A site that mixes exposed aromatic rings with several arginines poses two chemical problems at once: a binder has to cover nonpolar surface while accommodating charged groups that are costly to take out of water. The target here is phosphoserine phosphatase 1 from Mycobacteriales, and the binder is a 115-residue nanobody. All structures and binding outcomes below are computed, and none comes from an experiment.

Target sequence: MPETPSPDSTSNHVTVALVRHGETDWNLEGRLQGSSDIPLNDEGRRQARDAGITLSAGSWNVLVSSPLVRAAETADIIGHVVGLTRSAAHDDLVERRFGHAEGLTGYEAWAYWPDGRYPGGESRADLAERGRRRLDLLAEDHRGRSVIAVAHGGVIRAILETIIGHPPPRISNAGISVVETDGTGWTVRTIDSVPVRRRRF

Starting nanobody: EVQLVESGGGLVQTGDSLRLSCAASGSTLYSDDPAWFRQAPGKQRELVARVLGYDKTDYADFAKVRFTISRDTAKQTVYLQMSSLRPEDTAVYYCAVMDEGSPYWGQGTQVTVSS

Predicted structure:
Amino acid sequence: MPETPSPDSTSNHVTVALVRHGETDWNLEGRLQGSSDIPLNDEGRRQARDAGITLSAGSWNVLVSSPLVRAAETADIIGHVVGLTRSAAHDDLVERRFGHAEGLTGYEAWAYWPDGRYPGGESRADLAERGRRRLDLLAEDHRGRSVIAVAHGGVIRAILETIIGHPPPRISNAGISVVETDGTGWTVRTIDSVPVRRRRF
Amino acid sequence: EVQLVESGGGLVQTGDSLRLSCAASGSTLYSDDPAWFRQAPGKQRELVARVLGYDKTDYADFAKVRFTISRDTAKQTVYLQMSSLRPEDTAVYYCAVMDEGSPYWGQGTQVTVSS
Repeated sequence: MPETPSPDSTSNHVTVALVRHGETDWNLEGRLQGSSDIPLNDEGRRQARDAGITLSAGSWNVLVSSPLVRAAETADIIGHVVGLTRSAAHDDLVERRFGHAEGLTGYEAWAYWPDGRYPGGESRADLAERGRRRLDLLAEDHRGRSVIAVAHGGVIRAILETIIGHPPPRISNAGISVVETDGTGWTVRTIDSVPVRRRRF
Repeated sequence: EVQLVESGGGLVQTGDSLRLSCAASGSTLYSDDPAWFRQAPGKQRELVARVLGYDKTDYADFAKVRFTISRDTAKQTVYLQMSSLRPEDTAVYYCAVMDEGSPYWGQGTQVTVSS
């Protein structure tokens, strides 16, 4: 008589930790980064190590990232701490494109485009679509496993919004948000555990 | 949907003080960097003051002596205290937040300074 494990023990459960990259000098300067390939600064590298220490309290199987250097380097630092090698870079995880506004500070961009519609930029709807598609593919490709995916504030918030139905709070550099699925839908377990408005008020 | 609501505008005289308020309405506020902007007739919208993080402020040159941005964390409200008002301060004043390259704007409140 063959004995088959329960599907619930092995089959469709996936956990994904969505991690925002560490700080860059453009974060400090308030400059829109988008697809510009700005590297981590020293604080960003320290934040990535701390995120790795936090994640090492859990069990993780897979490490992936956006191909942009700030995300890839954050992922490699985390990987060194948790004992994983980054196995893929996914273009769908890159930050929202800001087009002509890339490199401008927020208030410079506001002067030119007060409604946030930047020439050559990406709509929020398109950002959410590609981010959610990547999240679903990660679940399909890594059934029964736990994934660390390092990306960017905009795309992570867009993904979370597709699950919770409203805009989530801002996520700190190297901040960790955990989502999970049993194959029937996504649940958000944590969003950057920082109290609402701590950084604004 | 995040909505920002300004209040406290009105008609005042040269030399008067005025306090503008900005509060989020709806279920959640999603901004790290609140700011005040203004737009005078025939001019582009310009920064007045902003909060960067939790303890740093940044002011336009015309504002640094006479205007103060502040916050009340209990009320989730940001203020612009304006003193020694001048006719050239006449403008629509907007509360704004910049969140990962997405600006959110209030409706604006009119400030008119008569001589």

Residues are numbered sequentially along each chain, with no antibody numbering scheme. The starting nanobody, which has no reliably predicted placement on the target, is the first working design.

## Mutant 1: D32E+G101S

D32E+G101S is predicted to weaken binding. It lengthens an acidic side chain in CDR1 and replaces a flexible CDR3 glycine with serine. Neither version docks convincingly, so there are no contacts to explain the loss.

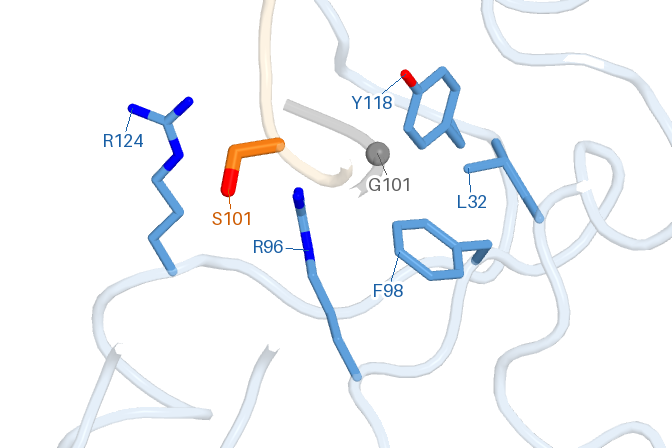
G101S is shown with the old residue in gray, the new side chain in orange and target residues, including Arg96, Phe98 and Tyr118, in blue. In every panel, a dashed line is a polar contact in that particular model; the text goes by what most predictions agree on, which may be fewer bonds.

## Mutant 2: E100D+G101S

Predicted binding is also weaker with E100D+G101S, which pairs the same serine with a shorter acid next to it in CDR3. The placement remains uncertain, leaving the cause open, and neither change is kept.

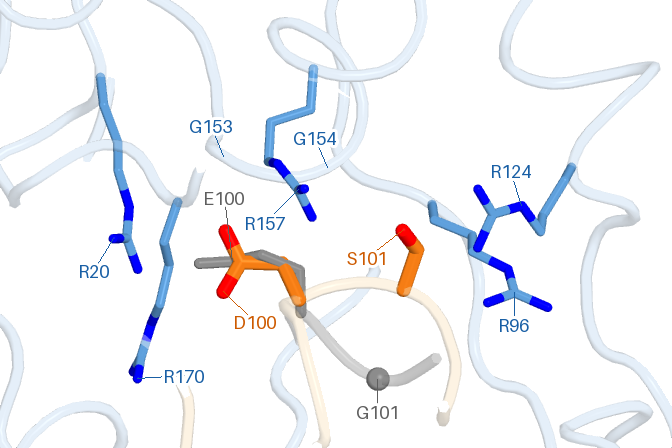
E100D+G101S is shown with target Arg96, Arg124 and Arg157.

## Mutant 3: Y30I+S31N

Y30I+S31N leaves predicted binding about the same. CDR1 trades an aromatic ring for a branched hydrocarbon and a hydroxyl for an amide, without settling into a defined interface. The starting sequence remains the working design.

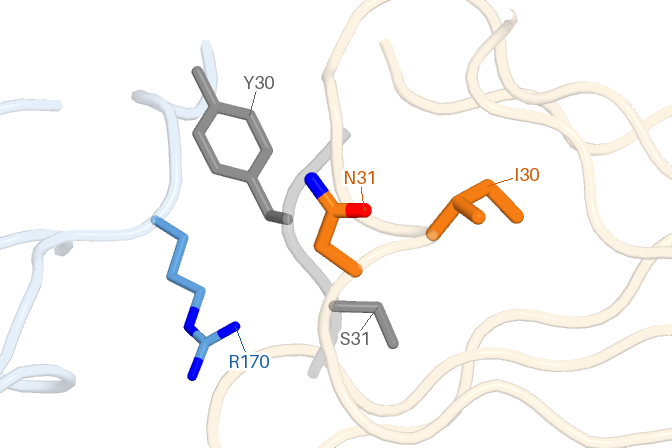
Y30I+S31N is shown with target Arg170, the old binder overlaid on the new pose.

## Mutant 4: Y30D+D99W

With Y30D+D99W, predicted binding is essentially unchanged. The new CDR3 Trp99 lies against target Arg124 and Arg157, a common pairing for an indole ring, while CDR1 Asp30 finds no lasting partner. These contacts bring no net benefit, and the mutant is set aside.

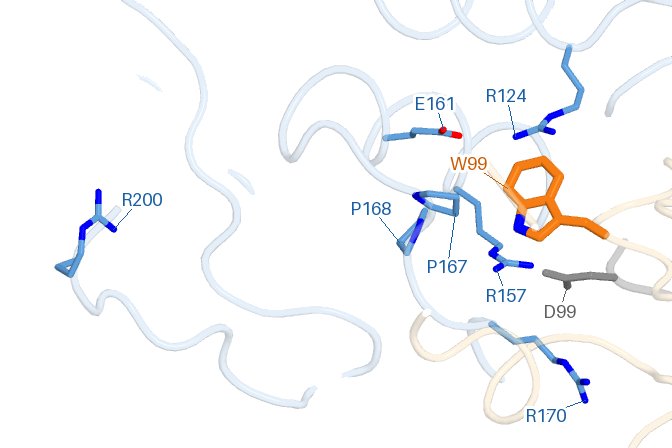
D99W is shown with target Arg124, Arg157 and Pro167.

## Mutant 5: S31V+M98D

S31V+M98D is predicted to strengthen binding greatly. Where there was no dependable interface, CDR3 Asp98 now rests against Trp110 in a target helix. CDR1 Val31 makes no consistent contact.

Replacing methionine with a short acid plausibly suits this arginine-rich site, but valine could also help by shaping its loop, and the two effects cannot be separated. Both changes enter the working design.

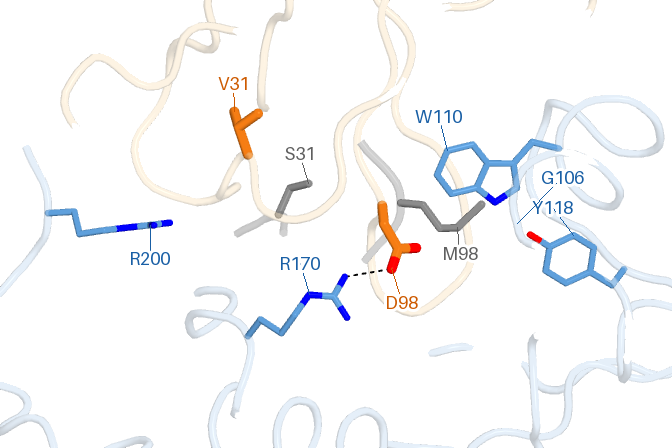
S31V+M98D is shown with target Trp110, Tyr118 and Arg170.

## Mutant 6: L52W+D99Q

Predicted binding is stronger with L52W+D99Q. In CDR2, Leu52 only grazes target Leu28, Glu29 and Gly30, whereas the broader Trp52 packs against that stretch. In CDR3, Gln99 stays against target Arg124 but gives up the salt bridge made by Asp99.

Elsewhere, binder Thr28 meets target His166, binder Asp32 hydrogen-bonds to the backbone of target Arg170, and binder Tyr54 leans on that arginine. Framework Trp105 loses its packing with target Trp110. Fuller surface coverage appears to outweigh the losses, and both changes are carried forward.

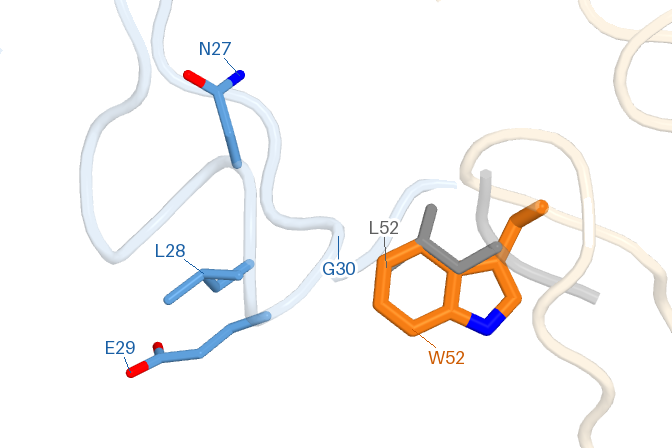
L52W is shown with target Leu28, Glu29 and Gly30.

## Mutant 7: G53Y+Y54H

G53Y+Y54H is predicted to strengthen binding. The pair effectively moves a tyrosine one place along CDR2. Binder Gly53 hardly reaches target Arg170, but Tyr53 hydrogen-bonds to target Glu23 and Asn173 and packs against Glu23 and Leu28.

In exchange, binder His54 only brushes target Glu23, where Tyr54 had packed against target Arg170 and hydrogen-bonded to Ser172. The ring and hydroxyl seem to be more useful at position 53. This mutant becomes the working design.

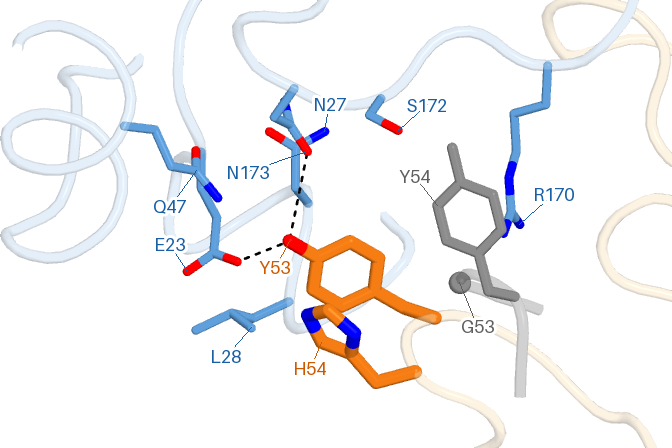
G53Y+Y54H is shown with target Glu23, Leu28, Arg170, Ser172 and Asn173.

## Mutant 8: P34G+Q99D

P34G+Q99D makes predicted binding weaker. CDR1 Gly34 forms a backbone hydrogen bond to target Tyr107, which proline only skimmed. CDR3 Asp99 replaces the glancing contacts of glutamine with salt bridges to target Arg124 and Arg157 and a backbone hydrogen bond to Arg124.

However, binder Trp52 loses packing with target Leu28 and Glu29, framework Leu47 leaves target Tyr107, and binder Glu100 approaches the like charge of target Glu95. The new polar contacts probably fail to repay these costs, and the pair is dropped.

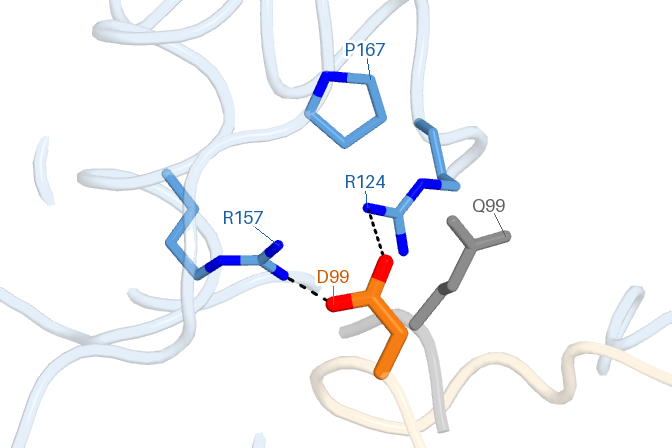
Q99D is shown with target Arg124, Arg157 and Pro167.

## Mutant 9: W52V+D98V

W52V+D98V is predicted to weaken binding. Binder Val52 scarcely reaches target Leu28, giving up the stretch that tryptophan covered, and binder Val98 sits against target Tyr107 where aspartate met Trp110.

The nanobody shifts. Its salt bridge to target Arg170 passes from Asp33 to Asp32, and its Tyr30 comes off target Pro168 and Pro169. New hydrogen bonds to target Glu23 and Tyr107 apparently do not make up for the lost packing.

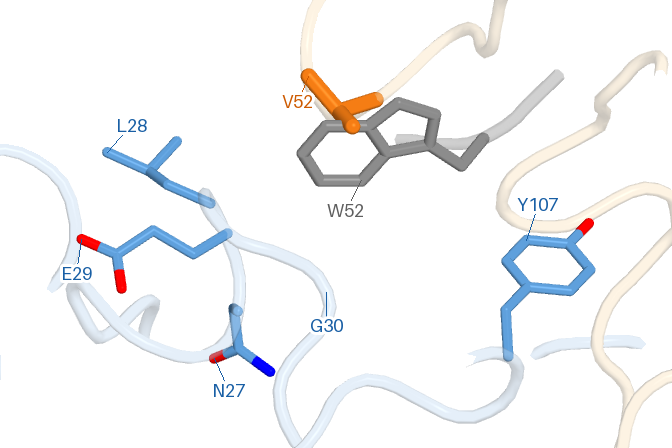
W52V is shown with target Leu28, Glu29, Gly30 and Tyr107.

## Mutant 10: W52L+S102D

Predicted binding is much weaker with W52L+S102D. Binder Leu52 keeps none of the tryptophan's packing. In CDR3, Ser102 hydrogen-bonds to target Arg96 and the Gly116 backbone, while Asp102 instead forms salt bridges with target Arg96 and Arg124.

Binder Gly101 also loses its backbone hydrogen bond to target Trp110, and binder Glu100 nears target Glu95. The damage may therefore come from both loops.

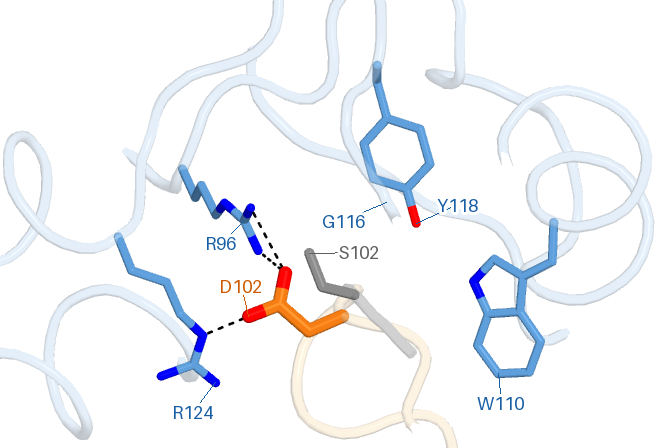
S102D is shown with target Arg96, Gly116 and Arg124.

## Mutant 11: Y30I+G101A

Y30I+G101A is predicted to weaken binding. CDR1 Tyr30 lies against target Pro168 and Pro169, a favorable meeting of rings that Ile30 does not reproduce. CDR3 Ala101 keeps glycine's backbone hydrogen bonds to target Trp110 and Tyr118 and adds contact with target Phe98, but neighboring binder Ser102 loses its bond to target Gly116.

Y30I was part of a neutral pair in mutant 3, perhaps because there was then no settled interface to disturb.

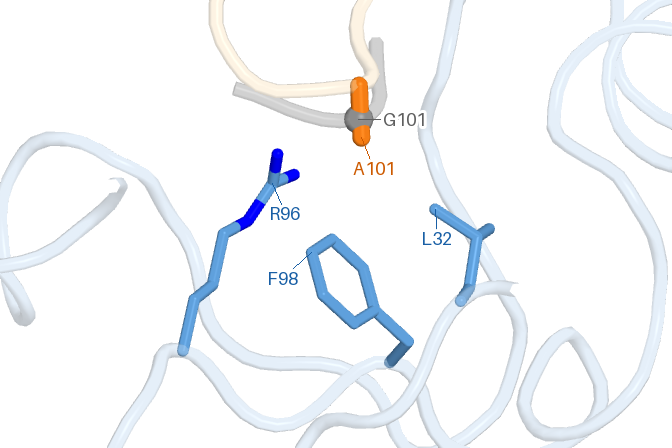
G101A is shown with target Leu32, Arg96 and Phe98.

## Mutant 12: Y30L+P103E

With Y30L+P103E, predicted binding is far weaker. The binder gives up both the Tyr30 ring and CDR3 Pro103, which rests on target Trp110 and Gly116, and it can no longer be placed reliably. A flexible, charged glutamate is probably a poor substitute for a rigid, nonpolar proline, although there are no dependable new contacts to confirm this.

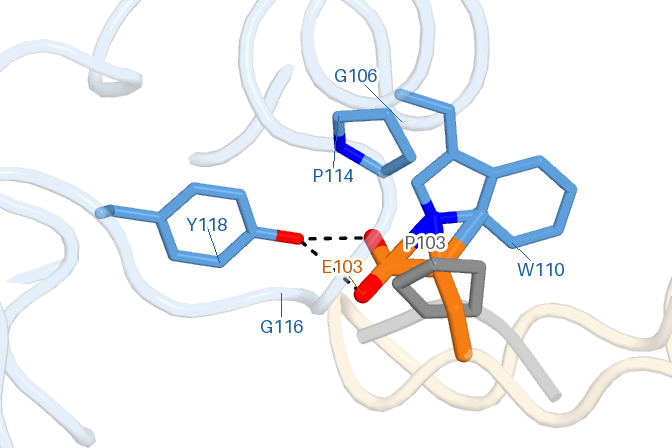
P103E is shown with target Trp110, Pro114 and Gly116.

## Mutant 13: P34V+S102D

P34V+S102D gives weaker predicted binding. Binder Val34 loses proline's faint contact with target Tyr107. Binder Asp102 exchanges serine's hydrogen bonds for a salt bridge to target Arg96 and packing with Arg124, while binder Trp52 slips off target Leu28. A carboxylate cannot donate a hydrogen bond as a hydroxyl can, which may be part of the cost.

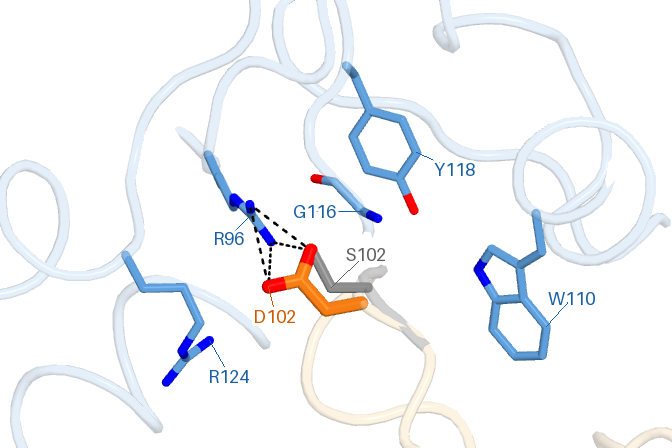
S102D is shown with target Arg96, Gly116, Tyr118 and Arg124.

## Mutant 14: V51W+P103I

V51W+P103I is predicted to weaken binding sharply. CDR2 Val51 lightly touches target Tyr107, and the bulkier Trp51 finds no stable contact. Binder Ile103 keeps proline's contact with target Trp110 but meets Gly106 and Tyr107 in place of Gly116.

The nanobody moves, bringing its Asp98 onto target Tyr107, while its Phe37 and Ala96 leave target Trp110 and its Leu47 leaves Tyr107. Added bulk at either position could be spoiling the fit around these rings.

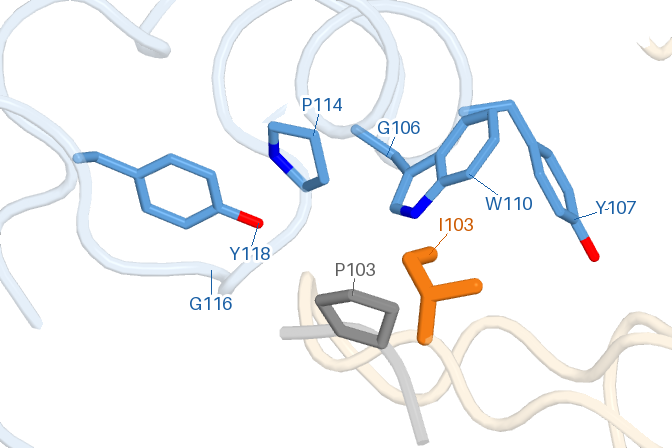
P103I is shown with target Gly106, Tyr107 and Trp110.

## Mutant 15: D98G+S102D

Predicted binding is weaker for D98G+S102D. Without a side chain, binder position 98 retains only a trace of its contact with target Trp110. Binder Asp102 again trades serine's hydrogen bonds for salt bridges to target Arg96 and Arg124. Packing is also lost between binder Asp32 and target Arg170, and between binder Tyr53 and target Glu23. Charge pairing again seems unable to offset a looser fit.

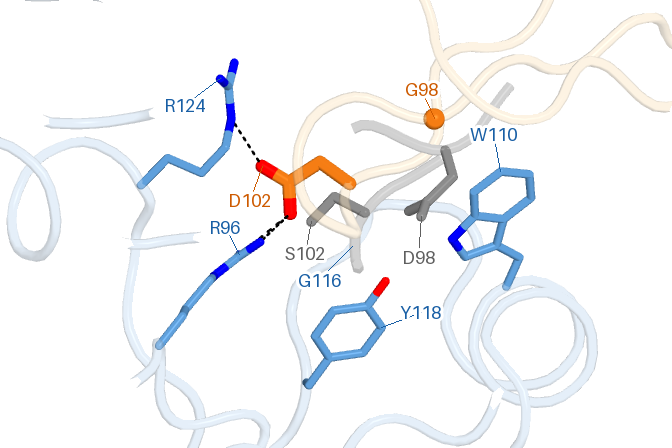
D98G+S102D is shown with target Arg96, Trp110 and Arg124.

## Mutant 16: G101Y+S102W

G101Y+S102W is predicted to weaken binding greatly. Binder Tyr101 reaches target Leu32, Phe98 and Gly106, and its backbone bonds to target Arg96 and Tyr118 but no longer to Trp110. Binder Trp102 replaces serine's hydrogen bonds with packing against target Arg96, Ser123 and Arg124.

Binder Gln99 gains a hydrogen bond to target Arg157, but binder Glu100 loses its backbone bond to target Arg96 and approaches target Glu95. The large rings likely distort a turn that fits closely with small residues.

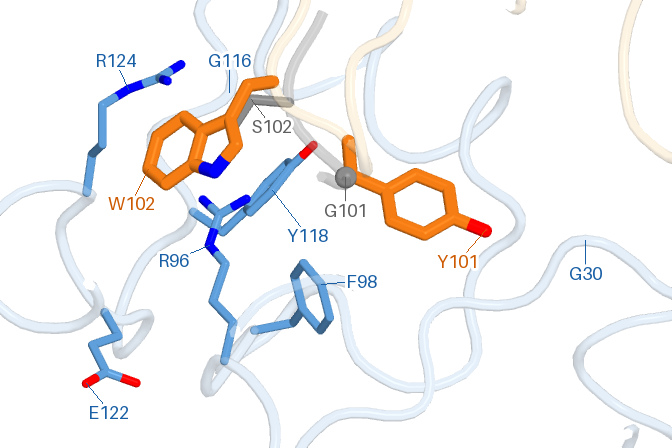
G101Y+S102W is shown with target Arg96, Phe98, Tyr118 and Arg124.

## Mutant 17: R50G+E100D

R50G+E100D makes predicted binding much stronger. CDR2 Arg50 packs against target Tyr107, whereas Gly50 hardly touches it, and the backbones of binder Pro34 and Val51 now hydrogen-bond to that tyrosine. Binder Tyr30 gains a hydrogen bond to the target Pro167 backbone. CDR3 Asp100 keeps glutamate's backbone bond to target Arg96 and salt bridge to Arg157, though it loses packing with Gly154 and Arg157.

Removing arginine may let target Tyr107 settle closer while reducing positive charge near a basic site, but neither change is tested alone. Both join the working design.

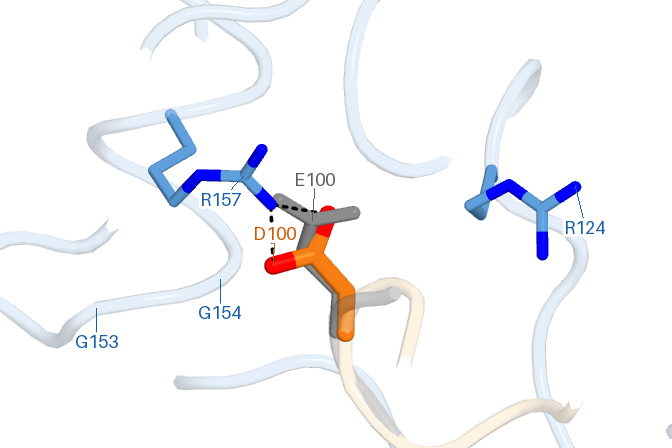
E100D is shown with target Arg124, Gly154 and Arg157.

## Mutant 18: D32Y+W52L

D32Y+W52L is predicted to weaken binding. CDR1 Tyr32 still packs against target Arg170 but substitutes a hydrogen bond to its backbone for aspartate's salt bridge. Binder Leu52 keeps contact with target Tyr107 and loses Leu28, Glu29 and Gly30.

Binder Tyr53 and Lys56 also let go of target Leu28, and binder Tyr30 loses its bond to target Pro167. New packing between binder Asp33 and target Tyr107 appears insufficient to compensate.

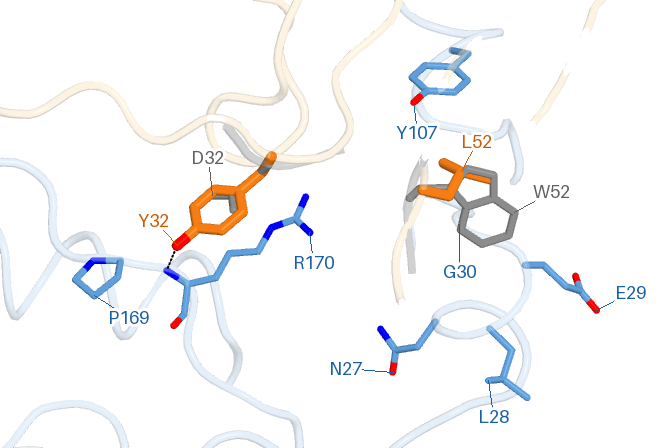
D32Y+W52L is shown with target Leu28, Glu29, Tyr107 and Arg170.

## What this target wants

The best design overall is mutant 17, which carries S31V+R50G+L52W+G53Y+Y54H+M98D+D99Q+E100D. Its interface is confidently modelled, and its predicted binding is far stronger than that of the start.

Final sequence: EVQLVESGGGLVQTGDSLRLSCAASGSTLYVDDPAWFRQAPGKQRELVAGVWYHDKTDYADFAKVRFTISRDTAKQTVYLQMSSLRPEDTAVYYCAVDQDGSPYWGQGTQVTVSS

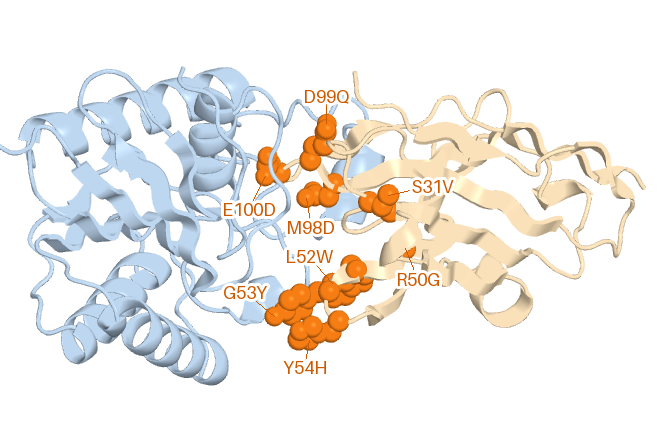
The whole final complex is shown with the target in pale blue, the binder in pale orange and side chains that differ from the start as orange spheres.

The predictions favor a close fit around target Tyr107 and Trp110, supplied by binder Phe37, Leu47, Ala96, Asp98 and Pro103, with Gly50 apparently leaving room for backbone hydrogen bonds. They also favor aromatic binder residues on the neighboring surfaces: Trp52 across target Leu28 to Gly30, Tyr53 at target Glu23 and Leu28, and Tyr30 on target Pro168 and Pro169. Because every mutant pairs two changes, these preferences for individual positions are inferences.

Acids are favored in particular places, with binder Asp32, Asp33 and Asp98 pairing with target Arg170, and binder Asp100 with target Arg157. The CDR3 turn fares best with neutral Gln99, small Gly101 and Ser102, and rigid Pro103. The predictions argue against shrinking binder Trp52, replacing Tyr30 with an aliphatic residue, crowding that turn, or placing aspartate at 99 or 102, where new salt bridges come with lost contacts elsewhere.